Researcher: The target is a bacterial GIY-YIG nuclease family protein.

Target sequence: MKRPVIYILSNERNTVLYIGVTSNLIQRVYQHKHKTIRGFSAKYNLTKLVYFETFDDMDNAITREKRLKQWHRRWQERLIGEMNPDWRDLYFDII

Starting antibody Fv: VH: QITLKESGPTLVKPTQTLTLTCTFSGFSFSTGFIAISWIRQPPGKALEWLASIDPDGITSNNPSLKSRLTVTKDTSKNQVVLTMTNMDPVDTATYYCARTDFATASHDAFDVWGQGTLVTVSS VL: DIQMTQSPSSLSTSVGDRVTITCRASQGIYSALAWYQQKPGKAPKLLIYAASSLQSGVASRFSGSGSGTDFTFTISSLQPEDVATYFCQQYISNQPTFGQGTKLEIK

Structure prediction before any mutation:
């Protein structure tokens, strides 16, 4: 899928979340899984894709990501649960 | 159908405290991704956001109004209440409550508004 | 806070004319911009969100464009029922702010 996308990664225990934006979801999650991206997600082993949302425009995706990062954690978890109640790794559904 | 309706006094004297109630229906506040906000509009002037409250009771207040504002909720009554202290004639405005639904396509915009209530502050 | 400046403050034009209203943000807001219509004596109604997305049930003659700091609202062919004041609003921050409004009248 080659469209603007926001995504949320978790660790295996679903205790730490990372919110990002990309124009190539499959490639970006692959990079996270193989730790070719330095920083927070690599430090906490955030490799499970638990949520994503597609957009027609990158500015809209960035806008959503900025707002989502300001949400209370409980609201972020509710959002994940509506799409992905079992907190499965969605990466294997999109490849 | 989703409705919001403001209620409270229409005339308040300077220095008094204003209390307004927003009563709503047609959606679940406690289980949704909803915020209820208070917004005012002085006659012939721009809209001004006052405060917001979410289902967890977390509030945001307009910093220009300092600590004059308190917003509370009563989920069992489908109500949100605005309290504004030390009213002054410059606070004369139409007061609206409005809804944000973060789970819909309209994002953080105010997608539903009450009809508003004019509050006049005069001696 | 983020200041929203609209232009013009008022506009008088004819039925069928194209109407353009601009909104400028004091800093970048990406596409976190909404447009509202407020008819005389009524509450605001959401028309456009995310700078260019049309709210459900809103006529297709209304449109929006822009990103960053400069935004445009357009009515492609003015109708009599479009007499209203139009406001922009940013929602990138936790303190939403509104433009001062543009009063639209028919000649």
């Amino acid at each position: 899928m080659k469209r603007p996308v926001i995504y949320i990664l978790s660790n295996e225990r679903n205790t730490v979340l990372y919110i990002g934006v990309t124009s190539n979801l499959i490639q970006r999650v692959y990079q996270h899984k193989h730790k070719t991206i330095r920083g927070f997600s690599a430090k906490y082993n955030l490799t499970k894709l638990v949520y994503f949302e597609t957009f027609d425009d990158m500015d809209n995706a960035i806008t959503r990501e900025k707002r989502l990062k300001q949400w209370h954690r409980r609201w972020q978890e509710r959002l994940i649960g509506e799409m992905n109640p079992d907190w499965r790794d969605l990466y294997f559904d999109i490849i | 159908q989703i409705t919001l309706k403001e209620s409270g006094p229409t005339l308040v004297k300077p220095t008094q405290t204003l209390t307004l109630t927003c009563t709503f229906s047609g959606f679940s506040f406690s289980t949704g991704f909803i915020a209820i906000s208070w917004i005012r509009q002085p006659p012939g002037k721009a809209l001004e956001w006052l405060a917001s409250i979410d289902p967890d009771g977390i509030t945001s207040n307009n910093p220009s109004l300092k600590s004059r504002l308190t917003v509370t909720k009563d989920t069992s009554k489908n109500q949100v209440v605005l309290t504004m202290t030390n009213m002054d004639p410059v606070d004369t405005a139409t007061y609206y409550c409005a809804r944000t639904d973060f789970a819909t396509a309209s994002h953080d915009a105010f997608d539903v508004w009450g009809q508003g209530t004019l509050v006049t502050v005069s001696s | 806070d983020i200041q929203m400046t609209q232009s013009p403050s008022s506009l008088s034009t004819s039925v069928g004319d194209r109407v353009t209203i601009t909104c400028r943000a004091s800093q970048g807001i990406y596409s976190a911009l909404a447009w509202y219509q407020q008819k005389p004596g009524k509450a605001p109604k959401l028309l456009i969100y995310a700078a260019s997305s049309l709210q459900s049930g809103v006529a297709s003659r209304f449109s929006g464009s822009g990103s960053g700091t400069d935004f445009t609202f357009t009515i492609s062919s003015l109708q009599p029922e479009d007499v209203a004041t139009y406001f922009c609003q940013q929602y990138i921050s936790n303190q939403p702010t509104f433009g001062q409004g543009t009063k639209l009248e028919i000649k």

Modeller: All structures and effects on binding here are computed rather than measured, so they may be mistaken.

Researcher: Numbering each chain sequentially, what does heavy-chain F33R in CDR-H1 do?

Modeller: Predicted affinity is about the same, so Phe33 stays. The phenyl ring lies against the target's Trp75, Arg78, Leu79 and Glu82. Arginine keeps only Glu82, but forms a salt bridge with it, which may compensate for the lost packing.

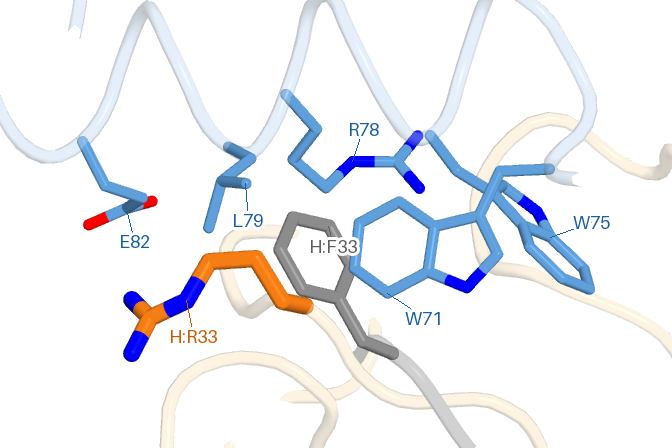
Heavy-chain F33R, with the old side chain gray, the new one orange, and target Trp71, Trp75, Arg78, Leu79 and Glu82 blue. Only one of the repeated predictions is pictured each time, with dashes for its possible hydrogen bonds; a bond that most other predictions lack is treated as absent in the text.

Researcher: What about light-chain Y30W with A32T, both in CDR-L1?

Modeller: This variant is expected to be a much weaker binder. Tyr30 rests on target Ile62 and Lys66, while Ala32 just grazes target Thr63. Both replacements are larger and might crowd that helix, but the variant has no reliable modelled placement, and neither mutation can be singled out.

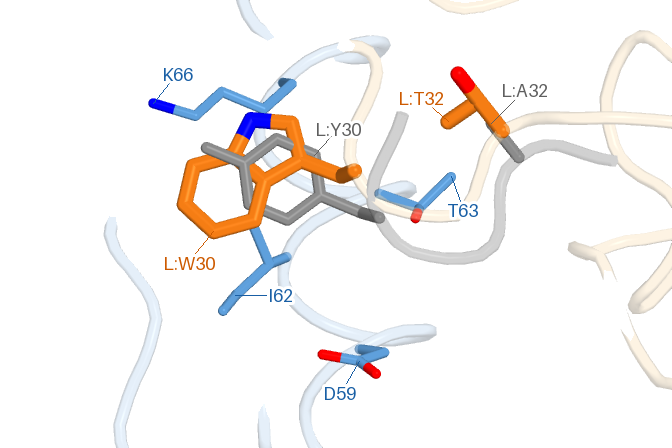
Light-chain Y30W and A32T beside target Asp59, Ile62, Thr63 and Lys66.

Researcher: And heavy-chain F102H in CDR-H3?

Modeller: The modelled interface improves greatly, making this the best design so far. Like phenylalanine, histidine sits against target Trp71 and Trp75 and has a backbone hydrogen bond to target Arg64. The gains appear elsewhere, including hydrogen bonds from heavy-chain Asp54 to target His72 and from the light-chain Ser93 backbone to target Arg67. Perhaps the smaller, more polar ring lets the surrounding loops settle better.

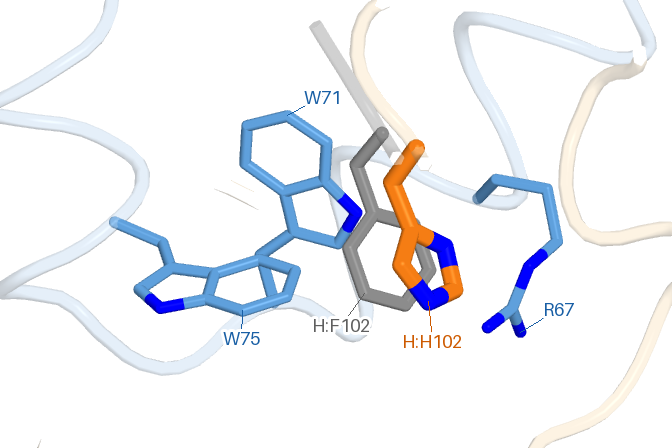
Heavy-chain F102H with target Arg67, Trp71 and Trp75.

Researcher: With that carried forward, how does light-chain S31D in CDR-L1 fare?

Modeller: It is expected to reduce affinity. Aspartate preserves serine's hydrogen bonds to target Asn60 and Thr63, but brings a negative charge close to target Asp57. Light-chain Ser67 also loses its hydrogen bond to target Asp59. Repulsion from this acidic patch is a plausible cause.

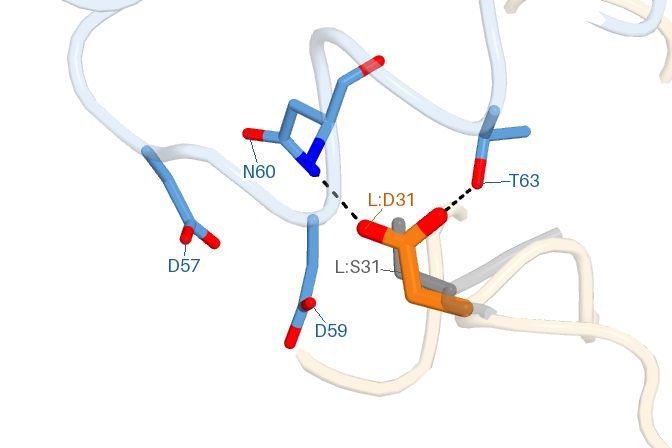
Light-chain S31D among target Asp57, Asp59, Asn60 and Thr63.

Researcher: What happens with light-chain Y30P, next door?

Modeller: The computed effect is neutral, and the mutation is not adopted. Proline touches target Ile62 and Lys66 just as tyrosine does, suggesting that a compact nonpolar ring is enough for this surface.

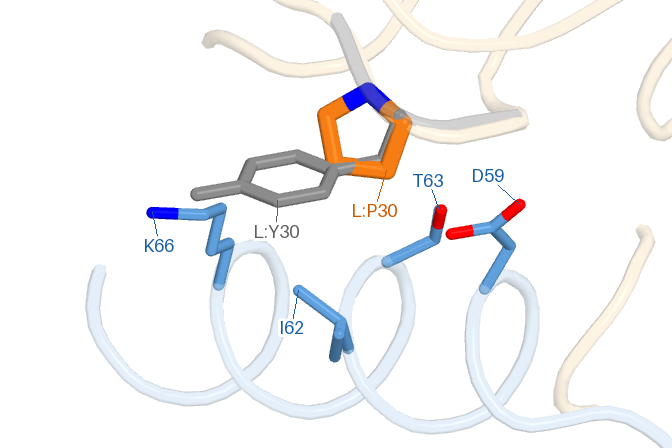
Light-chain Y30P near target Ile62, Thr63 and Lys66.

Researcher: How about light-chain Y91E in CDR-L3?

Modeller: It is computed to be strongly unfavorable. Glutamate retains tyrosine's backbone hydrogen bond to target Arg67 and adds a salt bridge. However, light-chain Ser93 and Asn94 both lose their hydrogen bonds to that arginine. The new charge pair seems to disturb a network worth more than the pair itself.

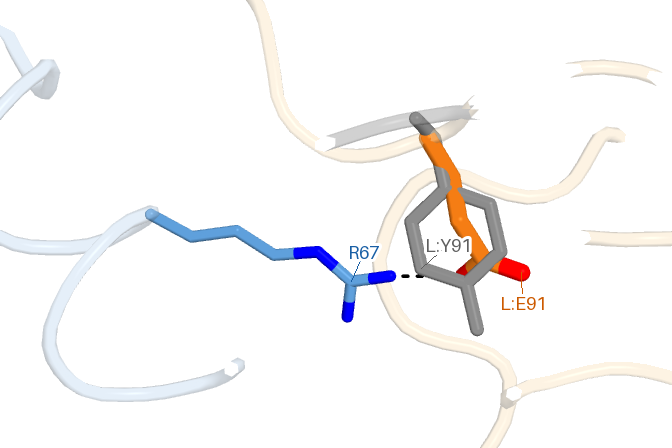
Light-chain Y91E and target Arg67.

Researcher: Suppose heavy-chain D54N in CDR-H2 is combined with light-chain N94H in CDR-L3.

Modeller: The modelled interface deteriorates sharply. Asn54 keeps aspartate's contacts with target His72 and Trp75, although heavy-chain Asp56 loses its hydrogen bond to Trp75. His94 still leans on target Gln70, but lacks asparagine's hydrogen bonds to it and to target Arg67. Those losses could explain the result, though neither mutation is seen alone.

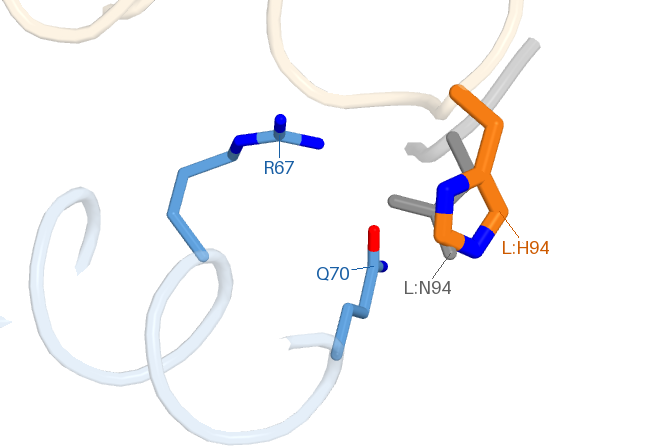
Light-chain N94H with target Arg67 and Gln70.

Researcher: What does heavy-chain F33Y do in CDR-H1?

Modeller: It is expected to reduce affinity substantially. In the best design so far, Phe33 reaches target Trp71 and Trp75 as well as Arg78, Leu79 and Glu82. Tyrosine gains a hydrogen bond to Glu82 but leaves both tryptophans. Accommodating the hydroxyl may pull the ring from its hydrophobic seat.

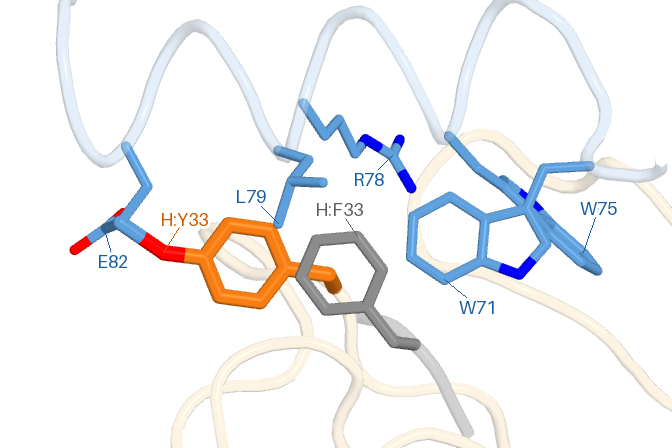
Heavy-chain F33Y amid target Trp71, Trp75, Arg78, Leu79 and Glu82.

Researcher: And heavy-chain D108P in CDR-H3 together with light-chain S31G in CDR-L1?

Modeller: Expected affinity hardly moves, and neither is kept. Proline gives up aspartate's salt bridge to target Arg67, and glycine gives up serine's hydrogen bonds to target Asn60 and Thr63. Meanwhile, the heavy-chain Gly32 backbone bonds to target Trp75, and light-chain Ala32 settles against Thr63. The contacts do not clearly explain why the losses cost so little.

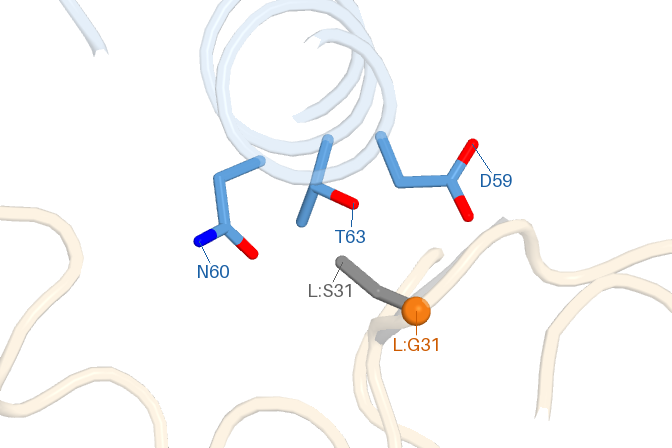
Light-chain S31G beside target Asp59, Asn60 and Thr63.

Researcher: What comes of heavy-chain A103K in CDR-H3 plus light-chain Y30P?

Modeller: The pair is expected to enhance affinity, and both enter the best design so far. Ala103 has no lasting contact with the target, whereas the long, positive lysine reaches target Glu82 to form a salt bridge. Pro30 maintains the packing against target Ile62 and Lys66. Since Y30P alone is neutral in the same background, the lysine probably supplies the gain.

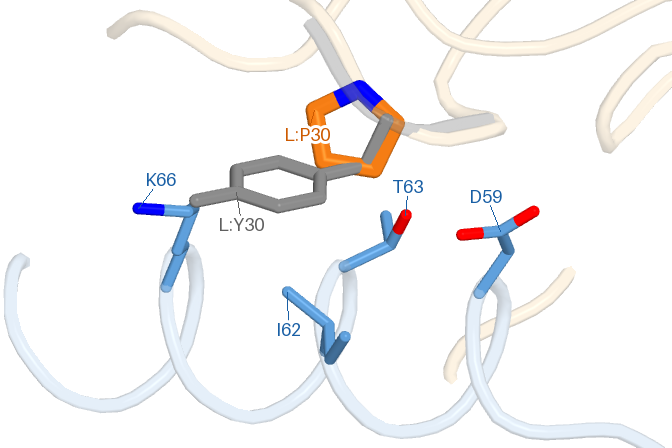
Light-chain Y30P with target Asp59, Ile62, Thr63 and Lys66.

Researcher: From there, what about heavy-chain F33Y with D56Q, in CDR-H1 and CDR-H2?

Modeller: That combination is computed to be highly unfavorable. Before the change, Phe33 contacts both target Trp71 and Trp75, and Asp56 forms salt bridges with target Arg74 and Arg78, which neutral glutamine cannot make. No dependable structure emerges to show the new contacts. F33Y is already unfavorable alone in an earlier background, so the share of D56Q is unknown.

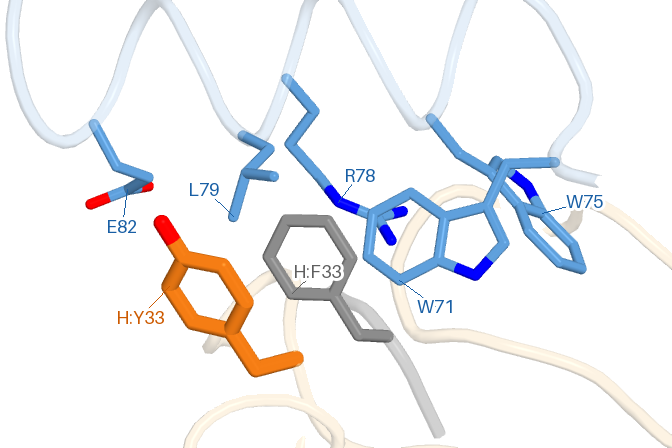
Heavy-chain F33Y near target Trp71, Trp75, Arg78 and Glu82.

Researcher: How does heavy-chain F33L compare with the best design so far?

Modeller: It is expected to be a far weaker binder. Leucine still meets target Trp71, Trp75, Arg78 and Leu79, but no longer Glu82, and heavy-chain Asp56 loses its hydrogen bond to Trp75. Hydrophobicity alone seems insufficient, perhaps because a branched side chain fills this space less well than a flat ring.

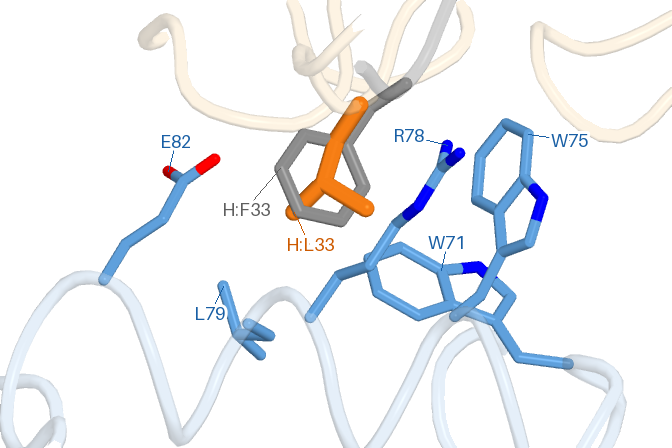
Heavy-chain F33L among target Trp71, Trp75, Arg78, Leu79 and Glu82.

Researcher: And heavy-chain F33W?

Modeller: The modelled interface deteriorates markedly. Tryptophan makes a hydrogen bond to target Glu82 but loses phenylalanine's contact with target Trp75, whose hydrogen bond switches from heavy-chain Asp56 to Asp54. The larger ring probably fits differently and, as with tyrosine, an uncharged bond to Glu82 does not appear to compensate.

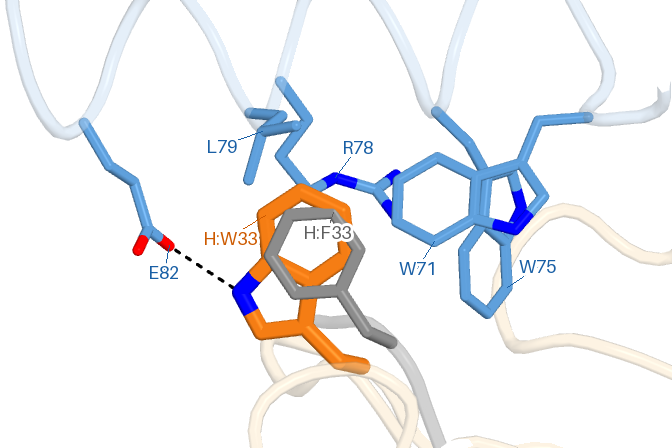
Heavy-chain F33W with target Trp71, Trp75, Leu79 and Glu82.

Researcher: What is the effect of heavy-chain P55V in CDR-H2?

Modeller: It is computed to be favorable and joins the best design so far. Proline only brushes target Trp75 in the preceding design, while valine packs against it. No other contact changes, so better nonpolar coverage of the indole ring is the likely reason.

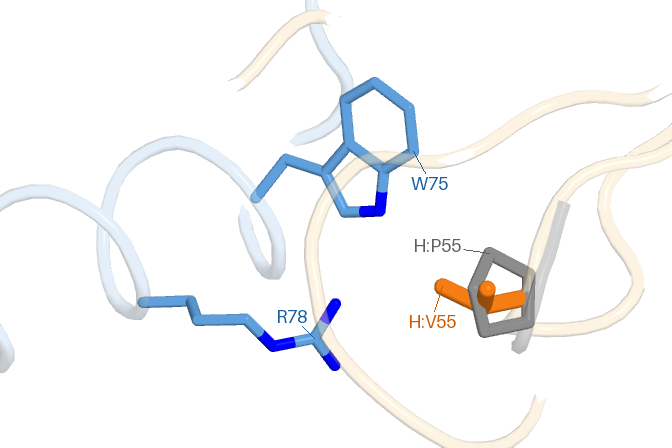
Heavy-chain P55V beside target Trp75 and Arg78.

Researcher: With valine in place, how does heavy-chain F33I fare?

Modeller: It is expected to reduce affinity greatly. Like leucine, isoleucine keeps phenylalanine's partners except target Glu82. In addition, heavy-chain Val55 shifts from target Trp75 to Arg78, and heavy-chain Asp54 and Asp56 lose their contacts with target His72. The altered shape appears to unsettle the neighboring loop.

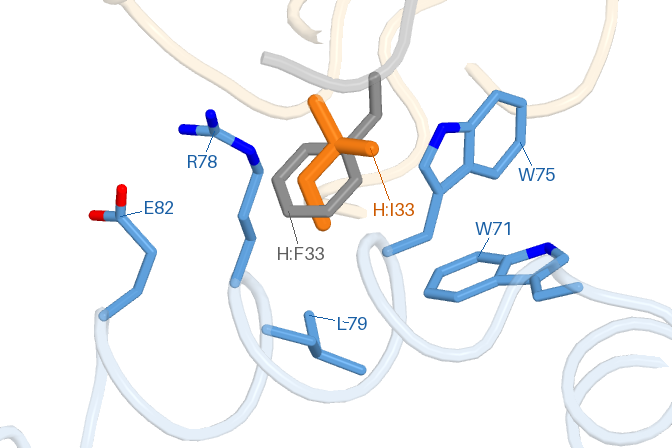
Heavy-chain F33I amid target Trp71, Trp75, Arg78, Leu79 and Glu82.

Researcher: What about light-chain S31T in CDR-L1?

Modeller: Predicted binding is essentially unchanged, so serine stays. Threonine also carries a hydroxyl and preserves the hydrogen bonds to target Asn60 and Thr63, though not the one to the backbone of target Asp59. Its extra methyl group brings no evident benefit.

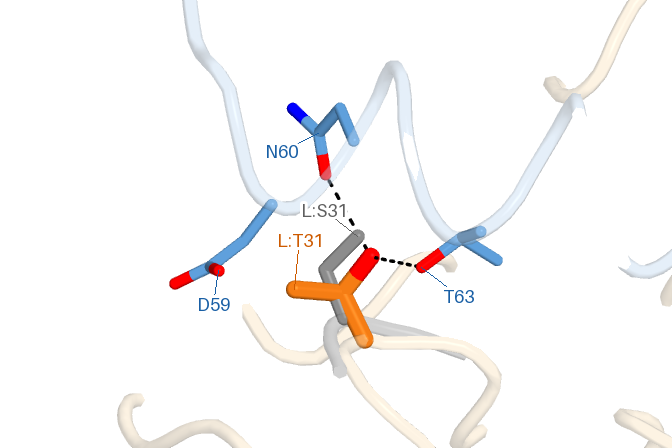
Light-chain S31T with target Asp59, Asn60 and Thr63.

Researcher: Which design is best overall?

Modeller: The one with heavy-chain P55V, F102H and A103K and light-chain Y30P. It is expected to be a much stronger binder than the start, and its interface is modelled with confidence.

Its sequence is: VH: QITLKESGPTLVKPTQTLTLTCTFSGFSFSTGFIAISWIRQPPGKALEWLASIDVDGITSNNPSLKSRLTVTKDTSKNQVVLTMTNMDPVDTATYYCARTDHKTASHDAFDVWGQGTLVTVSS VL: DIQMTQSPSSLSTSVGDRVTITCRASQGIPSALAWYQQKPGKAPKLLIYAASSLQSGVASRFSGSGSGTDFTFTISSLQPEDVATYFCQQYISNQPTFGQGTKLEIK

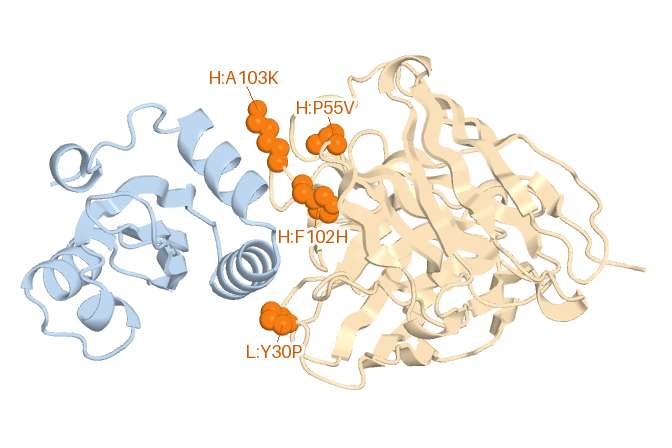
The final complex, with the target pale blue, the binder pale orange and side chains that differ from the start as orange spheres.

Researcher: What does this target want from a binder?

Modeller: The predictions favor close packing around target Trp71 and Trp75, provided by heavy-chain Phe33, Val55 and His102. Position 33 is demanding: tyrosine, tryptophan, leucine and isoleucine are all strongly disfavored. Only arginine matches phenylalanine, and that is in the starting design, before heavy-chain Lys103 pairs with target Glu82.

Around this core, the models favor complementary charges, with that lysine facing Glu82 and heavy-chain Asp56 facing target Arg74 and Arg78. On the light chain, proline or tyrosine at 30 covers target Ile62 and Lys66, a small uncharged residue suits 31, and Tyr91, Ser93 and Asn94 hold target Arg67 through hydrogen bonds, partly from their backbones.

The predictions argue against placing negative charge near target Asp57, enlarging light-chain positions 30 and 32 together, and adding a salt bridge to target Arg67 at the expense of the hydrogen bonds already around it.